# Minibinder substitutions against a Haloglomus irregulare DUF7351 protein

The binder covered the N-terminal strand of its target, a DUF7351 domain-containing protein from Haloglomus irregulare, along with neighboring helices and a loop. The 70-residue minibinder paired its third strand with that target strand, while its first helix lay toward the loop.

Target sequence: MVYFANYPAAGLVDRSTQEAAEAGLFRCLLDQAYLMQGVCRECGGHVDATLSVCEDHDSAGGHQCGACGTRSPVWADQRCRTCGFGKRLPIELCCLGLTPVIGFLDDREINAFAPTFEEIVNLLEVHSETSVSGDPLAVTVTISGERESVSVEFDEEMNIRSIDRPTAKAVD

Starting binder: MKLTEKGREKIISFVKFIDPDVDLENVEFEVGLGEDDPDYVIIIVKLPDGRAYIIYAEINKDFDLDELVE

Folding the sequences together gives this model.
Amino acid sequence: MVYFANYPAAGLVDRSTQEAAEAGLFRCLLDQAYLMQGVCRECGGHVDATLSVCEDHDSAGGHQCGACGTRSPVWADQRCRTCGFGKRLPIELCCLGLTPVIGFLDDREINAFAPTFEEIVNLLEVHSETSVSGDPLAVTVTISGERESVSVEFDEEMNIRSIDRPTAKAVD
Amino acid sequence: MKLTEKGREKIISFVKFIDPDVDLENVEFEVGLGEDDPDYVIIIVKLPDGRAYIIYAEINKDFDLDELVE
């Protein structure tokens, strides 16, 4: 499941449901570029972030987890201190606002600013893995291609601790 | 295409999960199938305060079709 919050309803006038979803996707990706830099898109204020983790997460077969009701084990709440603009998103979607991830997608001929819904769903459900380690909390999102991957490690406040682009599948 | 009463409750519960402070009284819903993939449904939730939520979901994985739509 993919969703787009805080869309101006006036911008949906004269859009079909499909066109609204396409416009929503574009806005969401640009919003993430702002939010991941700690900058509010509405007012320019400082953005705070916290992570929530489902401890007994089970989404096998692509179904929602019975404990938390979602497919993603980790959710980010990104919120402007000043105006309250913000989103609660799965951590995998938040990574689409990061330059190394955008570059990884571009190398795979995916336009990060105009992907298809199939490309986004495949990215989130097939090519992304999220791992959680505790004490202290660390969350790693890994996005994999056939020969490359990109991994982003976050602390509980979504500070980026590392970004790795290993070429582990070098030429056989 | 229209949401069932159970479908509305599920969508409202999801929107409250992603935005806990939102006022969901007097919301309007629009529902359509994905034009490129009929296994997907698009749900638009319009708030009186001028905000909207747009949900792109897979039928029978994210939501049970018989519970979601008429």

All structures and binding effects here were computed, not measured. Each variant was compared with the template, meaning the best design up to that point.

## 1. Tyr56→Ile

Binder Tyr56, on strand 3, made a backbone hydrogen bond to target Val2 and rested against Ala21 and Phe117. Isoleucine was predicted to boost binding and entered the template. It kept those contacts and added Phe4, while binder Asp37 and Ile42 reached Phe117. A more compact side chain may have let the sheet settle closer to this hydrophobic patch.

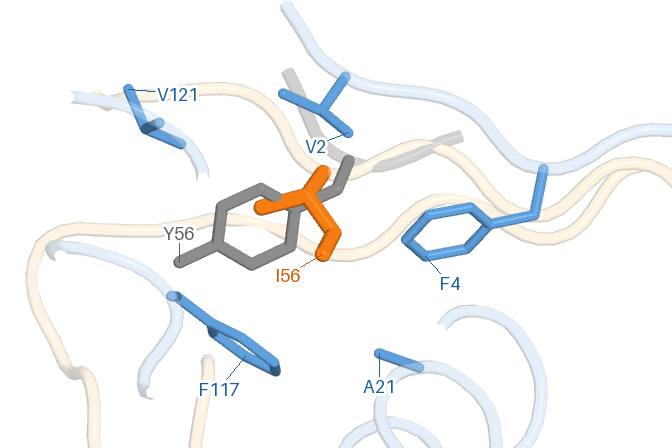
Tyr56→Ile near Val2, Phe4, Ala21 and Phe117, with the old side chain gray, the new one orange and target residues blue. Dashes in these pictures mark polar contacts in a single prediction; the text follows the consensus of the predictions, so the two can differ.

## 2. Ile18→Val

Ile18, in the binder's first helix, leaned on target Tyr3. The variant scored level with the template, which stayed. Valine met target Trp75 instead, apparently an even trade of aromatic partners.

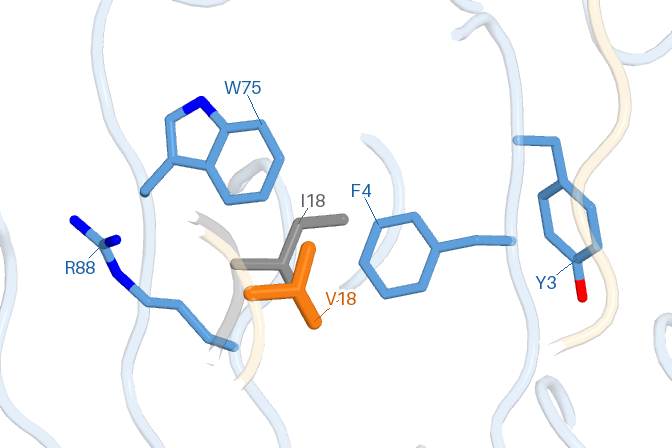
Ile18→Val with target Tyr3, Phe4, Trp75 and Arg88.

## 3. Phe63→Gln

The binder's loop residue Phe63 lay against target Met1. Glutamine was computed to be neutral and was not kept. It contacted target His63 instead, and binder Asp62 also let go of Met1, suggesting that this loop's hold on Met1 mattered little.

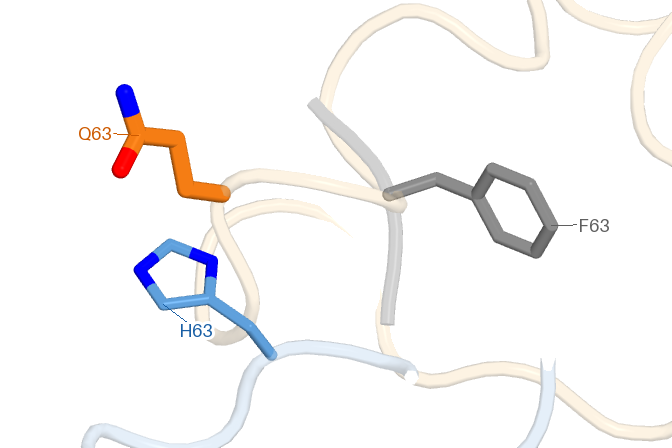
Phe63→Gln beside target His63, with the old binder overlaid on the new pose.

## 4. Ile44→Val/Tyr53→Phe/Ile56→Gln/Asp62→Leu

Binder Ile44 touched target Thr17, Tyr53 touched Ala5, Ile56 sat among Phe4, Ala21 and Phe117, and Asp62 hydrogen-bonded to the Met1 backbone. The modelled interaction got weaker. Phe53 still met Ala5, but Val44 only grazed the target, Gln56 lost Phe4, and Leu62 lost the hydrogen bond. A polar amide in a hydrophobic patch was a plausible cost, though it was not isolated.

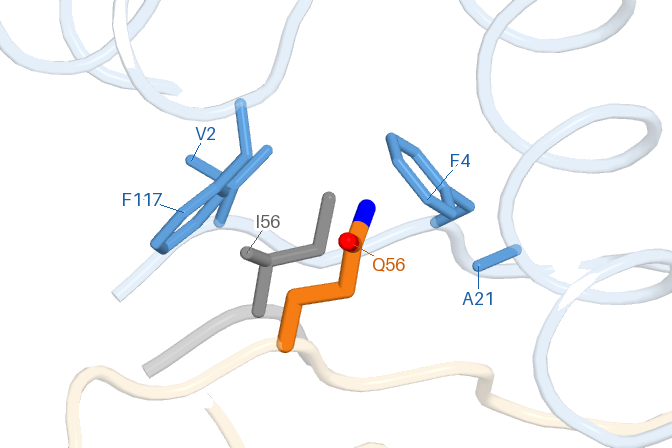
Ile56→Gln with target Val2, Phe4, Ala21 and Phe117.

## 5. Leu33→Gly/Arg51→Thr/Ile54→Tyr/Ala57→Gly

Binder Leu33 skimmed target Thr17, Arg51 hydrogen-bonded to Asn6, Ile54 nestled among Phe4, Tyr7, Ala20 and Ala21, and Ala57 touched Met1. This set scored below the template. Thr51 lost the hydrogen bond, Gly57 hardly reached Met1, and Tyr54 added Leu12. Crowding at position 54 could have contributed, as could the glycines, which tend to destabilize strands.

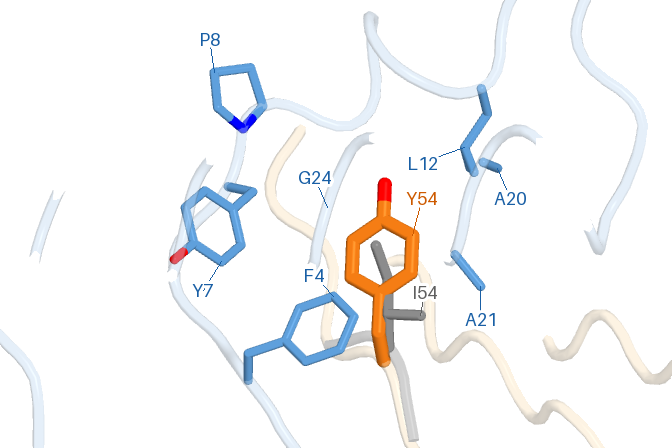
Ile54→Tyr among target Phe4, Tyr7, Leu12, Ala20 and Ala21.

## 6. Phe14→Glu/Tyr40→Gln/Ala52→Met/Tyr53→Asn

Binder Phe14 contacted target Met1 and Tyr3, and Tyr40 covered Phe117, Glu118 and Val121. Ala52 paired with Asn6 and Tyr7 through its backbone, and Tyr53 touched Ala5. The combination was predicted to diminish binding sharply. Glu14 and Asn53 gained hydrogen bonds, but Gln40 retained only Phe117, and Met52 extended to Gly11 and Leu12. The new bonds perhaps could not make up for lost aromatic surface or added bulk at 52.

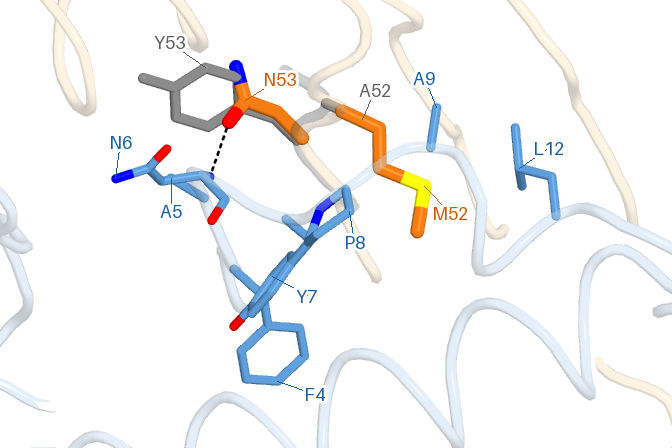
Ala52→Met/Tyr53→Asn along target Phe4 to Ala9, with Leu12.

## 7. Phe63→Leu

The template's Phe63 still rested on target Met1. With leucine, the modelled interaction was essentially unchanged, and the template stood. Leu63 only brushed Met1, again implying that this contact was dispensable.

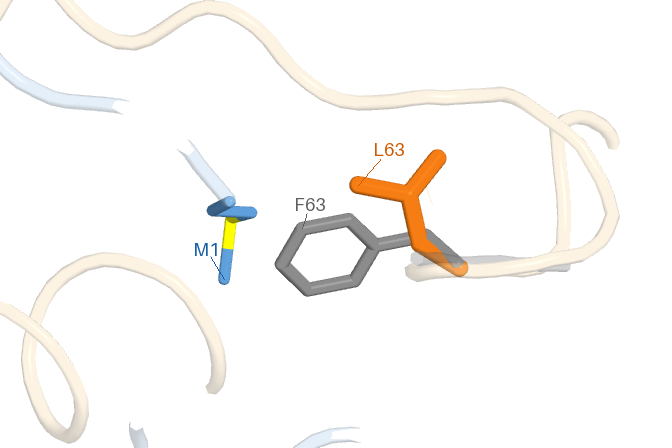
Phe63→Leu next to target Met1.

## 8. Ile44→Phe

On binder strand 2, Ile44 faced target Thr17. Phenylalanine was computed to be unfavorable, even though it reached Leu12 and Ala20 as well. The contacts did not explain the loss, although a rigid ring may have fitted poorly against the helix.

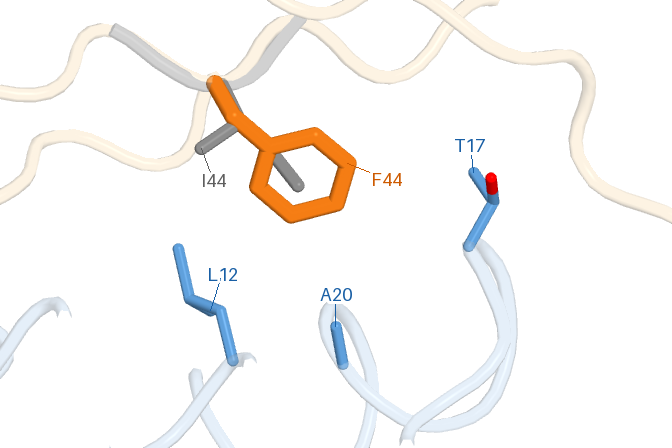
Ile44→Phe against target Leu12, Thr17 and Ala20.

## 9. Ile56→Ala

Binder Ile56 touched target Phe4, Ala21 and Phe117. Alanine scored about the same, so isoleucine stayed. Ala56 gave up Phe4 and Ala21 but kept Phe117 and added a backbone hydrogen bond to Tyr3. Isoleucine's advantage over tyrosine may therefore have come more from shedding bulk than from touching Phe4.

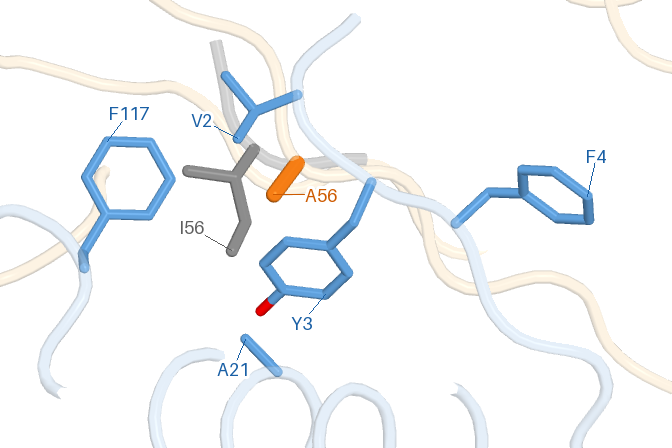
Ile56→Ala with target Val2, Tyr3, Phe4, Ala21 and Phe117.

## 10. Phe17→Asp/Asp36→Leu/Glu58→Leu/Asp62→Arg

Binder Phe17 lay on target Thr70 and Trp75, and Asp36 grazed Gln18. Glu58 and Asp62 both sat near the like-charged Glu125, with Asp62 also bonded to Met1. Together the substitutions weakened the modelled interaction. Leu58 found Val121, but Asp17 and Leu36 made no lasting contact, and Arg62 left Met1. Losing the hydrophobic contact at 17 may have outweighed any relief of charge repulsion.

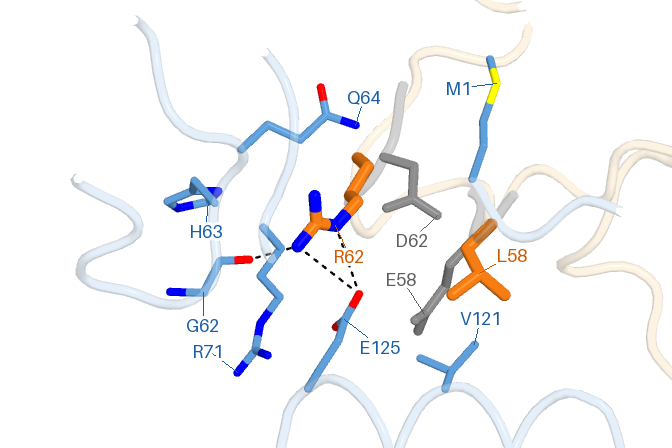
Glu58→Leu/Asp62→Arg near target Met1, Gln64, Val121 and Glu125.

## 11. Phe17→Leu

Phe17, on the binder's helix, contacted target Thr70 and Trp75. Leucine scored above the template and was carried forward. It moved to Cys68 and Gly69, while binder Ile18 gained a backbone hydrogen bond to Arg88. A smaller hydrophobic side chain probably suited the contour of this target loop.

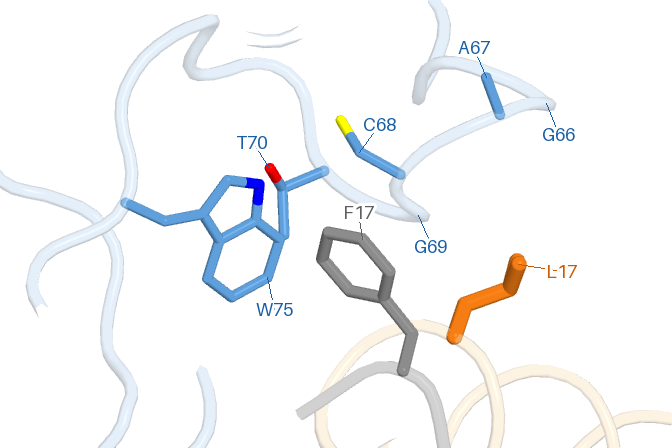
Phe17→Leu beside target Cys68, Gly69, Thr70 and Trp75.

## 12. Ile18→Val/Asp37→Asn/Lys46→Tyr/Phe63→Tyr

Binder Ile18 contacted target Tyr3 and Arg88, Asp37 sat near the like-charged Glu118, Lys46 touched Leu12, and Phe63 touched Met1. The set was computed to be favorable and became the template. Val18 kept Tyr3 and Tyr63 kept Met1, while Asn37 removed the repulsion and Tyr46 covered Ala9 as well as Leu12. Since earlier changes at 18 and 63 had been neutral, positions 37 and 46 were the likelier contributors, though neither was tested alone.

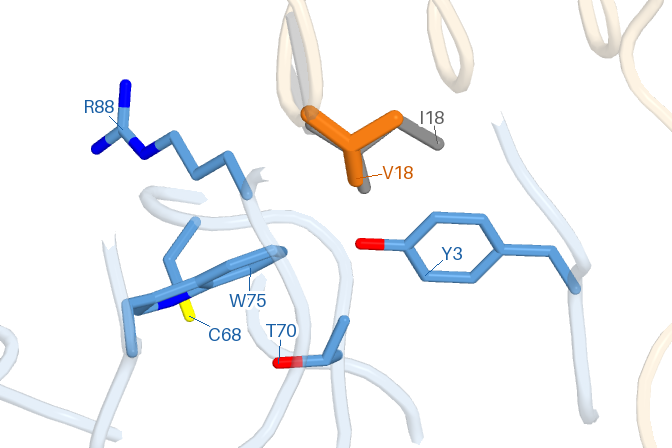
Ile18→Val with target Tyr3, Cys68, Trp75 and Arg88.

## 13. Phe14→Leu/Glu30→Val/Ile42→Val/Ala52→Tyr

Binder Phe14 touched target Met1, Tyr3 and Gly69, and Glu30 skimmed Thr17. Ile42 met Thr17, Ala21 and Phe117, while Ala52 lay against Ala9. The variant scored far below the template. Both valines kept their partners, but Leu14 loosened, Tyr52 spread over Tyr7, Pro8, Ala9 and Leu12, and binder Ile54 lost Tyr7. As in variant 6, a large residue at 52 may have strained the strand pairing.

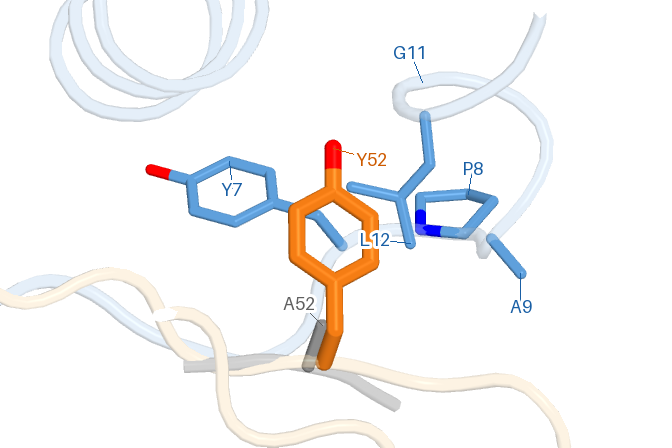
Ala52→Tyr against target Tyr7, Pro8, Ala9 and Leu12.

## 14. Val18→Tyr

Binder Val18 rested on target Tyr3. Tyrosine was predicted to diminish binding. It hydrogen-bonded to Tyr3 and to the backbone of Cys68 and Gly69, but binder Phe14 and Leu17 both lost Gly69. The ring seemed to displace its neighbors from the target loop.

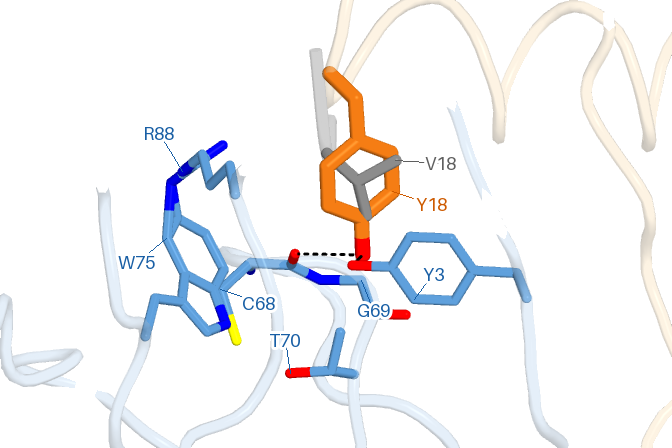
Val18→Tyr with target Tyr3, Cys68 and Gly69.

## 15. Phe14→Leu

Phe14, on the binder's helix, spanned target Met1, Tyr3 and Gly69. Leucine scored on a par with the template and was not adopted. It lost Tyr3 but held Met1 and Gly69, so this substitution by itself was unlikely to explain the large drop in variant 13.

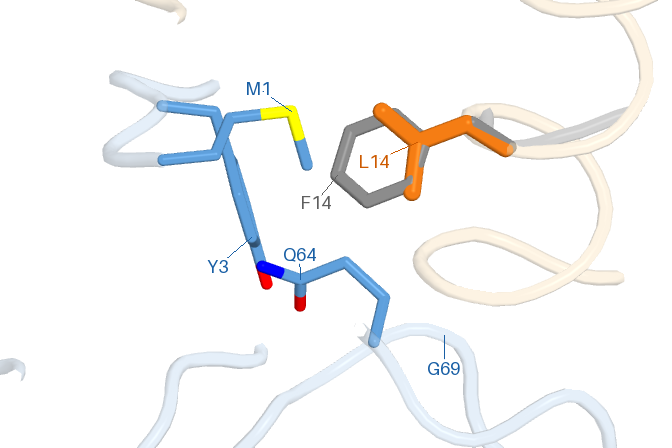
Phe14→Leu near target Met1, Tyr3 and Gly69.

## What the predictions favored

The best design was variant 12, carrying Phe17→Leu/Ile18→Val/Asp37→Asn/Lys46→Tyr/Tyr56→Ile/Phe63→Tyr. It scored far above the starting binder, with a confidently modelled interface.

Final binder: MKLTEKGREKIISFVKLVDPDVDLENVEFEVGLGEDNPDYVIIIVYLPDGRAYIIIAEINKDYDLDELVE

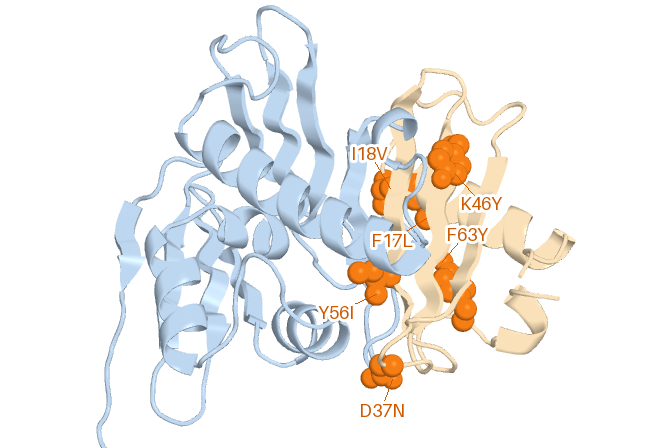
The final complex, with the target pale blue, the binder pale orange and side chains changed from the start as orange spheres.

The modelled interface rested on backbone pairing of binder Gly50, Ala52, Ile54 and Ile56 with the target stretch from Val2 to Ala9. Binder Tyr40, Ile42, Ile44 and Tyr46 covered the adjoining helices. Around that core, the predictions favored modest hydrophobic side chains: Leu at 17, Val or Ile at 18, Ile at 44, and Ile or Ala at 56. Position 14 accepted Phe or Leu, and 63 was permissive. Tyr46 and an uncharged residue 37 were favored as part of a group.

The predictions argued against aromatic rings at 17, 18, 44 and 56, even where a ring added contacts. On the less certain evidence of combined substitutions, they also disfavored bulk at 52 and 54, glycines at 33 and 57, and polar replacements at 14, 17, 40 and 56.